Side-chain changes in a nanobody against a Pseudomonas DUF1493 protein

The target is a DUF1493 family protein from Pseudomonas, possibly a single domain of it. Its site is largely helical, with a hydrophobic patch, a neighbouring pair of acidic side chains and loops at the edges. The binder is a nanobody of 120 residues. All structures and binding outcomes described here are computed, and none is measured.

Target sequence: MSRFLSSAELHGVLGDLVKDPEMDLNGICVRLQLDLRDLLNQLALAMARFFSEGAWDFHDCDYVMNILFSDIVDLSMHADMPEPAFSIYLAFDAGEYWHRGDTKDECPWEKWTRPDIERILREVGSSAAATAIHQA

Starting nanobody: EVQLVESGGGLVQPGGSLRLSCAASGFTFSSYTMSWVRQAPGKGLEWIGRIVTDGSLKYNPSLKSLVTISRDNSKNTLYLQMNSLRAEDTATYYCATYESTESGGHKFYWGQGTTVTVSS

The predicted pose of the binder on its target:
Amino acid sequence: MSRFLSSAELHGVLGDLVKDPEMDLNGICVRLQLDLRDLLNQLALAMARFFSEGAWDFHDCDYVMNILFSDIVDLSMHADMPEPAFSIYLAFDAGEYWHRGDTKDECPWEKWTRPDIERILREVGSSAAATAIHQA
Amino acid sequence: EVQLVESGGGLVQPGGSLRLSCAASGFTFSSYTMSWVRQAPGKGLEWIGRIVTDGSLKYNPSLKSLVTISRDNSKNTLYLQMNSLRAEDTATYYCATYESTESGGHKFYWGQGTTVTVSS
Repeated sequence: MSRFLSSAELHGVLGDLVKDPEMDLNGICVRLQLDLRDLLNQLALAMARFFSEGAWDFHDCDYVMNILFSDIVDLSMHADMPEPAFSIYLAFDAGEYWHRGDTKDECPWEKWTRPDIERILREVGSSAAATAIHQA
Repeated sequence: EVQLVESGGGLVQPGGSLRLSCAASGFTFSSYTMSWVRQAPGKGLEWIGRIVTDGSLKYNPSLKSLVTISRDNSKNTLYLQMNSLRAEDTATYYCATYESTESGGHKFYWGQGTTVTVSS
């Protein structure tokens, strides 16, 4: 992972993506000195955190993940699947519909998306903490 | 072994229609989300849409009016209907699926692709 985006950089990129969903992320990567894999993972993790914290609702986070999907899949044709970006995409995608056995009284993203996002964030946090311990 | 074989591509005039097929084998087709993607010459992949196991659809918004995805689980076949084709729809079209791995990642399976050329 090259570098972490600042909060200002992160919100700037998210704002640009919402305004122009078809924008070429490679230009952003050059400007911010990130490779595409790192950018996709940081944007996805931001969507996971914002959803988990209640800062953004499901629909706003899901919209961004849908914008990112073509780049996630395109990268996977030439390298390993970007993770956790792809797992986060799948977590949001599962919240878009009712699954077999669901009732219409159930909220799909509360039933399917939230538990997966919480699991992914725990795994990322656990791995980061383990790495920090070994490096110290 | 997972195999995906696309067919139905060819040369078509602008304004024309094509129906592409993807024959699947080596897995329980009815249990998997299936996707279509395409790649125009010299460009990256463009996601077209996906159909989940219960038939729920999601399309790329820029293509939504031009395409219809369907599946026939009894024939293990995924379909892409394309209408009002334009020169910019010239591409190789792939069907795809994915499964979770034991390591927590995912593995994509791609077909060989079928080429659509839209030209007068």

Residues are numbered sequentially along each chain, not by an antibody scheme. At the start, the binder's framework residues L45, W47 and W110 cover target F69, V73 and M77. In CDR3, Y98, H106 and F108 gather around target F86. In CDR2, R50 and K58 pair with target D93 and E96, while V52 and S56 rest against target Y97. Each trial modifies the working design, meaning the best so far, and is judged against it.

Y98->A in the binder is expected to lower affinity for the target sharply. This CDR3 tyrosine lies against target F86 and L90, and alanine leaves only a methyl group in its place. The variant has no reliable modelled pose, plausibly because that hydrophobic surface loses its cover.

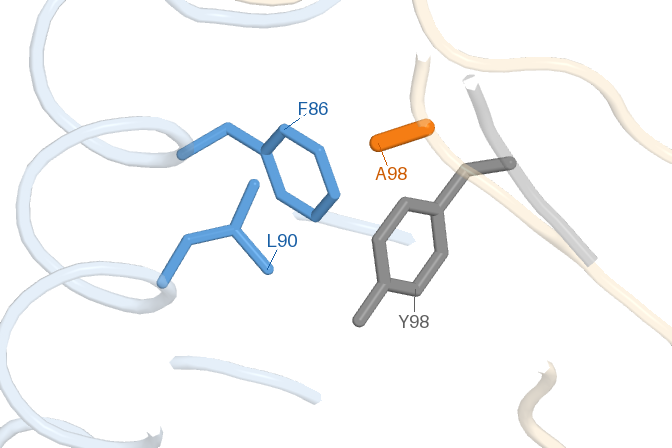
Binder Y98->A, with the old side chain in gray, the new one in orange and target F86 and L90 in blue. Each close-up shows one of several predicted models, with close polar atoms joined by dashes; only those that persist from model to model count as bonds in the text.

Consider Y98->M. Relative to the working design, predicted affinity is lowered, though less severely than with alanine. A long nonpolar chain may replace some of the ring's packing against target F86 and L90, but the variant's placement is too uncertain to confirm this.

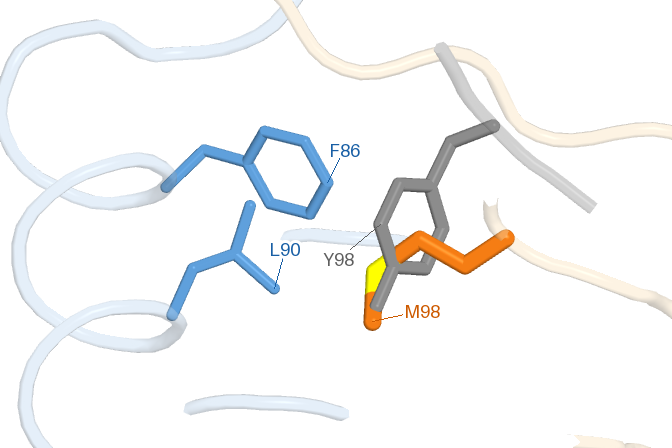
Binder Y98->M beside target F86 and L90.

Under Y98->D, modelled affinity goes down steeply, and no dependable pose emerges. Aspartate is short and charged, so it probably both gives up the tyrosine's packing and sits poorly beside nonpolar target F86 and L90.

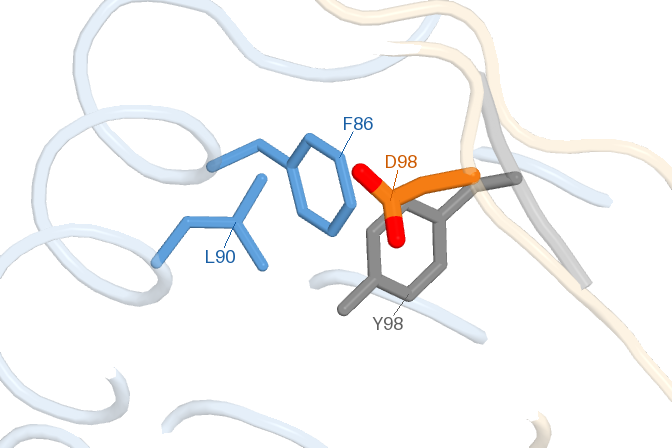
Binder Y98->D beside target F86 and L90.

When V52->Y and S56->P are applied together, predicted binding weakens greatly. Both original CDR2 residues touch target Y97, and their replacements cannot be placed with confidence. Tyrosine adds bulk and proline restricts the backbone, so either could be responsible.

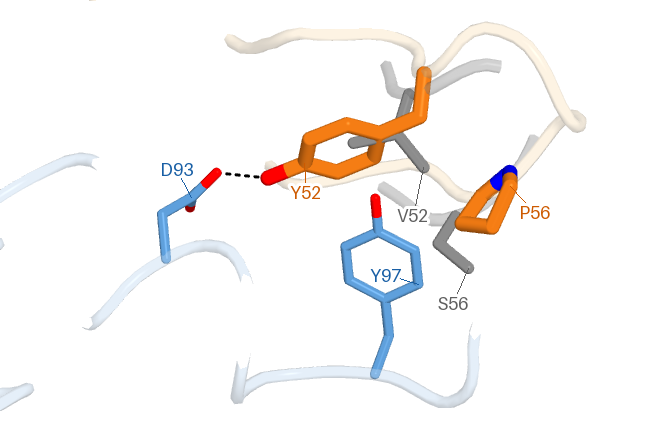
Binder V52->Y and S56->P near target D93 and Y97.

Carrying Y98->R, the binder is predicted to be badly impaired in binding, with no settled pose. Arginine is long, but it brings a charge to where the tyrosine meets target F86 and L90, which suggests that size alone is not enough. The starting sequence remains the working design.

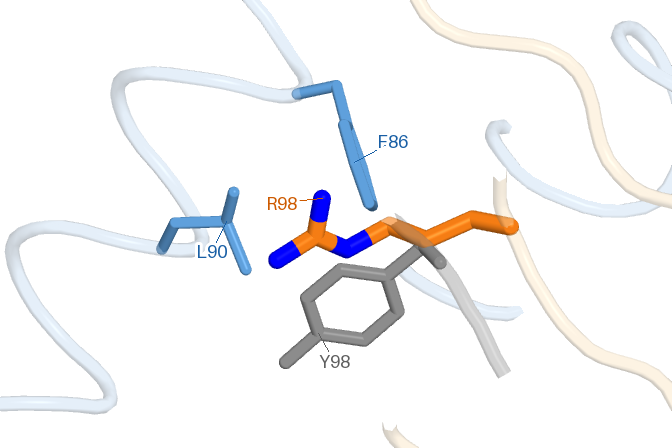
Binder Y98->R beside target F86 and L90.

K58->H with F108->D is expected to lower affinity by a wide margin. Binder K58 forms salt bridges with target D93 and E96 and hydrogen bonds with N66 and Y89, while binder F108 nestles against target V73, M81 and F86. The variant's contacts are unresolved. Histidine is shorter than lysine and mostly neutral, and aspartate puts a charge in a hydrophobic patch, but the trial cannot separate these costs.

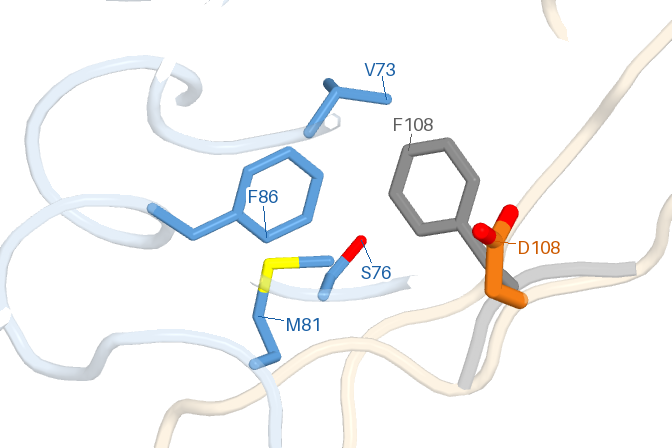
Binder F108->D, laid onto the earlier design's pose, with target V73, S76, M81 and F86.

Consider D54->E, in CDR2. Predicted affinity is raised substantially. The aspartate only grazes target Y97 and W98, whereas glutamate lies against target H99 and hydrogen bonds to the backbone of R100. The charge is the same, so the gain likely comes from the extra methylene, which lets the side chain reach this target loop. E54 enters the working design.

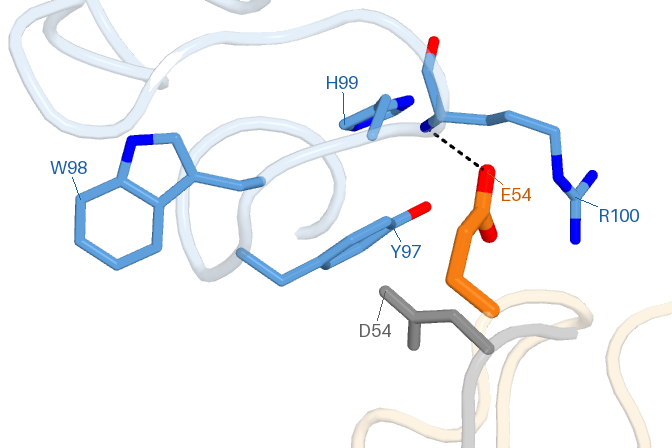
Binder D54->E with target Y97, W98, H99 and R100.

Under V52->R, computed affinity falls a long way. Valine offers target Y97 a compact nonpolar surface, and a long, charged arginine may not fit the same space. No trustworthy pose is available to check this, and V52 stays.

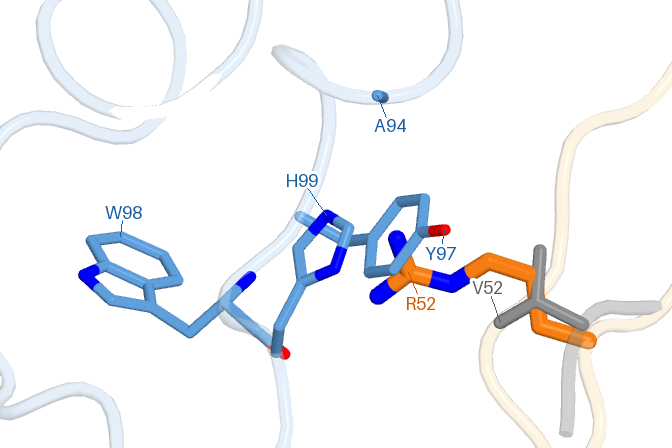
Binder V52->R, laid onto the earlier design's pose, with target A94, Y97, W98 and H99.

When H106->F is applied in CDR3, binding is expected to weaken. Phenylalanine keeps the histidine's packing against target F86, S87 and L90 but loses its hydrogen bond to target E83. The position seems to suit a ring that also carries a polar atom, and the histidine is retained.

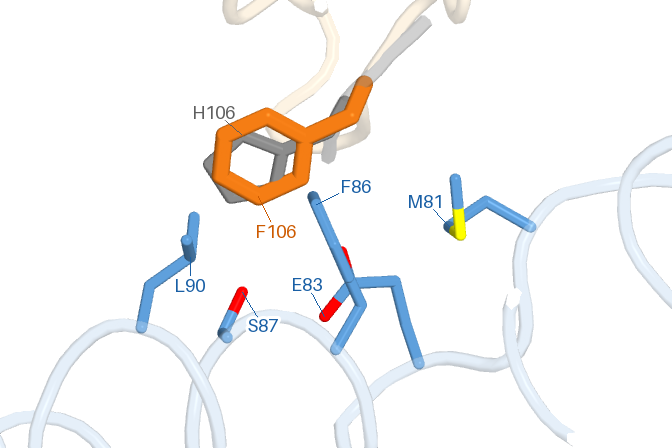
Binder H106->F with target M81, E83, F86, S87 and L90.

Carrying V52->L and Y98->E, the binder is severely impaired in modelled binding and has no clear placement. Glutamate replaces the ring on target F86 and L90 with a charge, echoing the aspartate trial. That could account for the whole loss, so the effect of leucine beside target Y97 remains unknown.

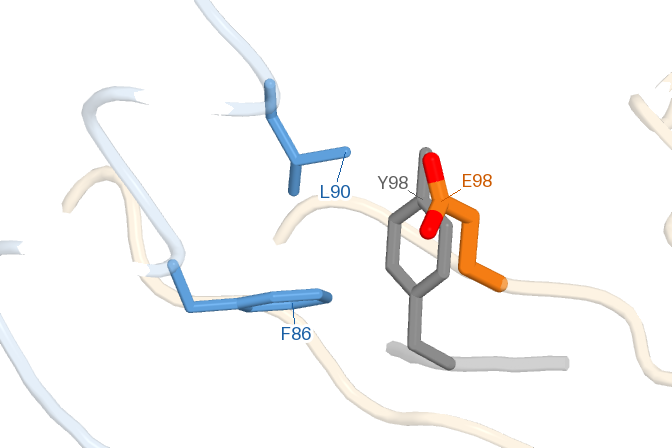
Binder Y98->E beside target F86 and L90.

V52->Y with T53->P is expected to reduce affinity greatly. In the working design, V52 contacts target Y97 and T53 only brushes target R100. The variant's arrangement is uncertain. A bulky ring, a proline that reshapes CDR2, or both could be at fault.

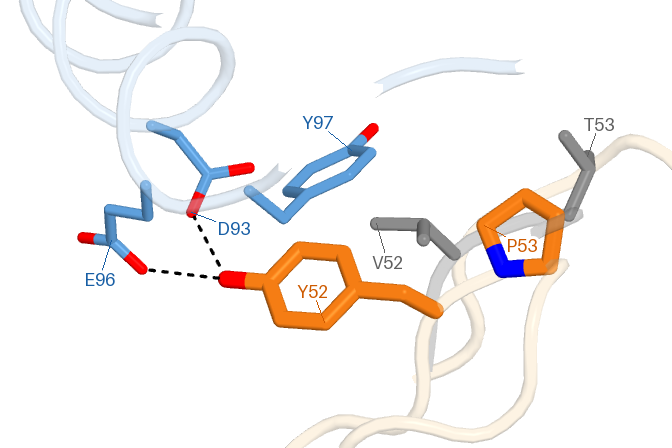
Binder V52->Y and T53->P near target D93, E96 and Y97.

Consider E54->R together with Y98->H. Predicted affinity is much lower, and no reliable pose is found. The first mutation reverses the charge of the residue that engages target H99 and the R100 backbone. The second offers target F86 and L90 a smaller, more polar ring. Their shares of the loss are unknown, and neither is kept.

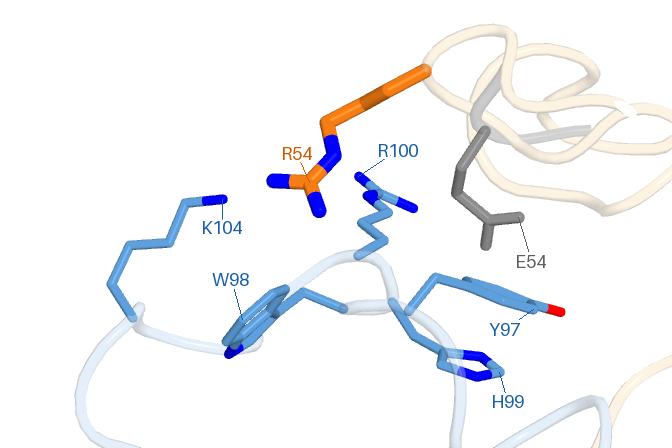
Binder E54->R with target Y97, W98, H99, R100 and K104.

Under V52->Y alone, modelled affinity drops sharply, again without a well-defined complex. The tyrosine therefore needs neither of the earlier prolines to cause a large loss. Taken with the arginine result, this suggests that the space valine fills beside target Y97 cannot accept a much larger side chain.

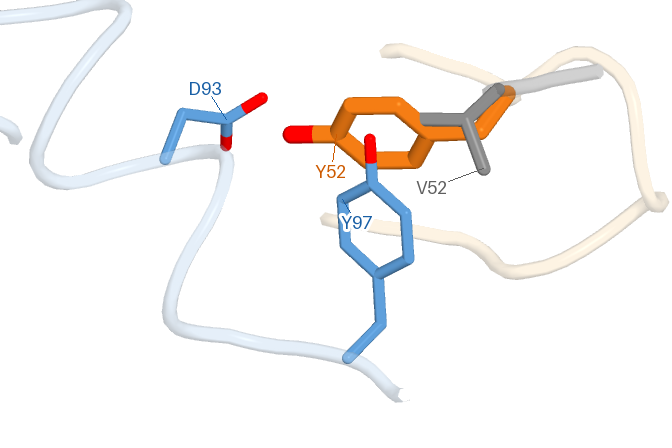
Binder V52->Y, laid onto the earlier design's pose, with target D93 and Y97.

When S56->W and T101->L are applied, binding is predicted to strengthen. The serine touches only target Y97, while tryptophan spreads across target Y97 and W98 and hydrogen bonds to the latter's backbone. Binder H106 also gains a hydrogen bond to target S87. Binder position 101, in CDR3, makes no lasting target contact before or after. The contacts point toward the tryptophan, but neither mutation is tested alone, and both join the working design.

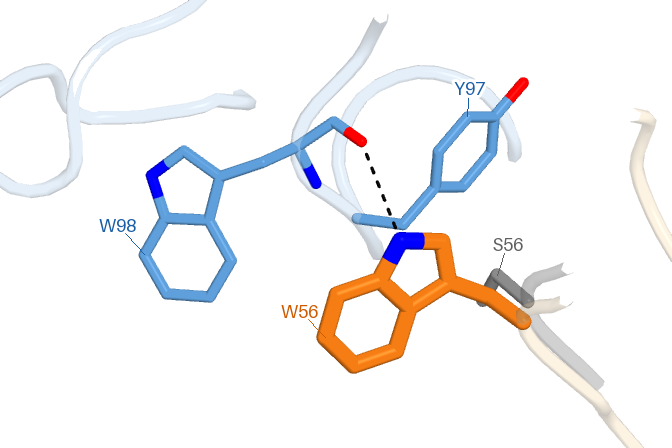
Binder S56->W with target Y97 and W98.

Carrying G105->P and F108->V in CDR3, the binder is predicted to bind less well. Valine still meets target M81 and F86 but no longer reaches V73, and proline gives up the glycine's faint contact with target E83. Binder H106 also loses its hydrogen bond to E83. A stiffer loop or a shorter side chain could underlie the decline, and the pair is set aside.

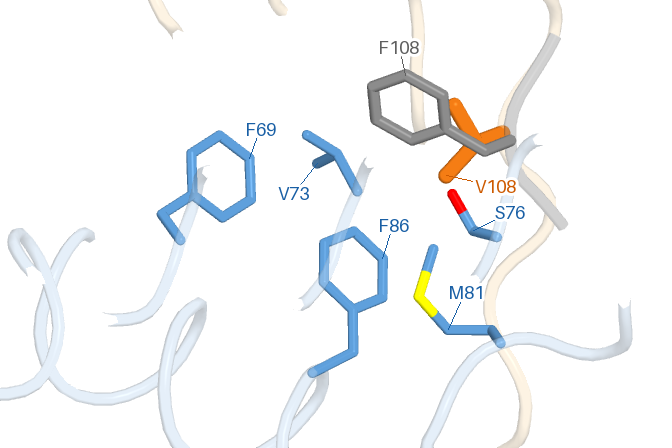
Binder F108->V with target F69, V73, S76, M81 and F86.

K58->Y in the binder is expected to lower affinity drastically, and the variant cannot be positioned reliably. Tyrosine can hydrogen bond, as the lysine does with target N66 and Y89, but it cannot form salt bridges with target D93 and E96. The missing charge is a likely cause, perhaps compounded by the ring's bulk.

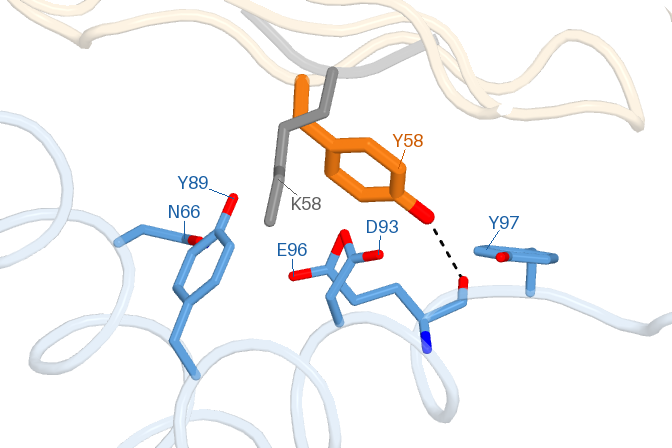
Binder K58->Y with target N66, Y89, D93, E96 and Y97.

Consider R50->K. Computed affinity is far below that of the working design, and the pose is undetermined. Arginine bridges target D93 and E96 with a broad, flat guanidinium group. Lysine keeps the charge but ends in a single amine on a shorter chain, so reach and hydrogen-bond geometry appear to matter here. R50 stays.

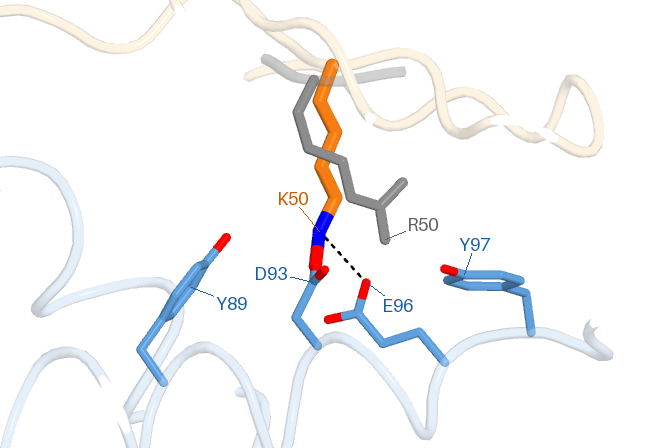
Binder R50->K with target Y89, D93, E96 and Y97.

Under F108->M, predicted affinity goes up. Phenylalanine contacts target V73, M81 and F86, while methionine keeps only M81, so the contacts do not explain the gain. A flexible nonpolar chain may simply settle into the patch with less strain. M108 is carried forward.

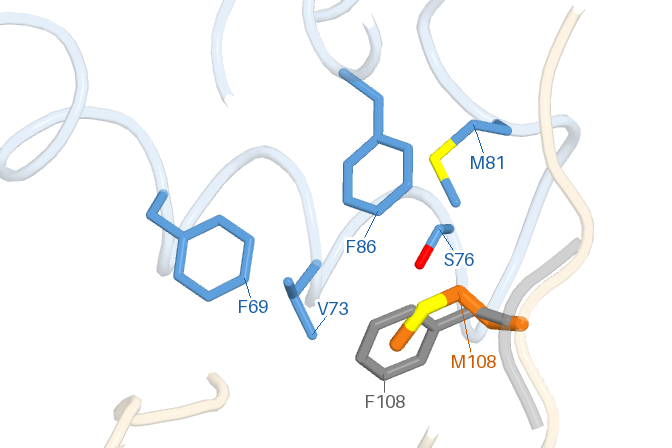
Binder F108->M with target F69, V73, S76, M81 and F86.

The best design overall combines D54->E, S56->W, T101->L and F108->M. Its predicted binding is far better than that of the starting nanobody, and its interface is modelled with confidence.

Final nanobody: EVQLVESGGGLVQPGGSLRLSCAASGFTFSSYTMSWVRQAPGKGLEWIGRIVTEGWLKYNPSLKSLVTISRDNSKNTLYLQMNSLRAEDTATYYCATYESLESGGHKMYWGQGTTVTVSS

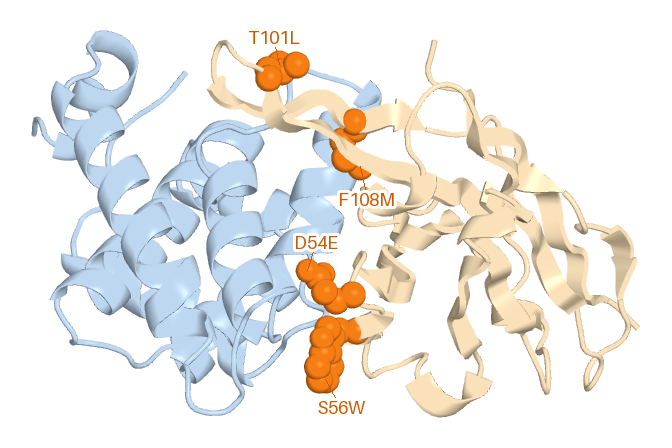
The whole final complex, with the target in pale blue, the binder in pale orange and the side chains that differ from the start as orange spheres.

On the target's hydrophobic patch, the predictions favor uncharged side chains of suitable shape. Binder position 98 does best with tyrosine against target F86 and L90, position 106 with a histidine that both packs and hydrogen bonds to target E83, and position 108 with methionine against target M81. Binder framework residues L45, W47, Y94 and W110 cover target F69, V73 and M77, with backbone hydrogen bonds to S70 and D74, though no trial tests them.

In CDR2, the predictions favor arginine at 50 and lysine at 58 opposite target D93 and E96, a compact valine at 52 against target Y97, and a glutamate at 54 long enough to reach target H99 and R100. Tryptophan at 56, lying across target Y97 and W98, is favored in company with binder L101. They argue against small or charged residues at binder position 98, much larger ones at 52, a purely nonpolar ring at 106, and disturbing the basic pair at 50 and 58, even by swapping the arginine for lysine. Prolines in the binder's loops appear only in unfavorable double mutations, so their own cost remains open.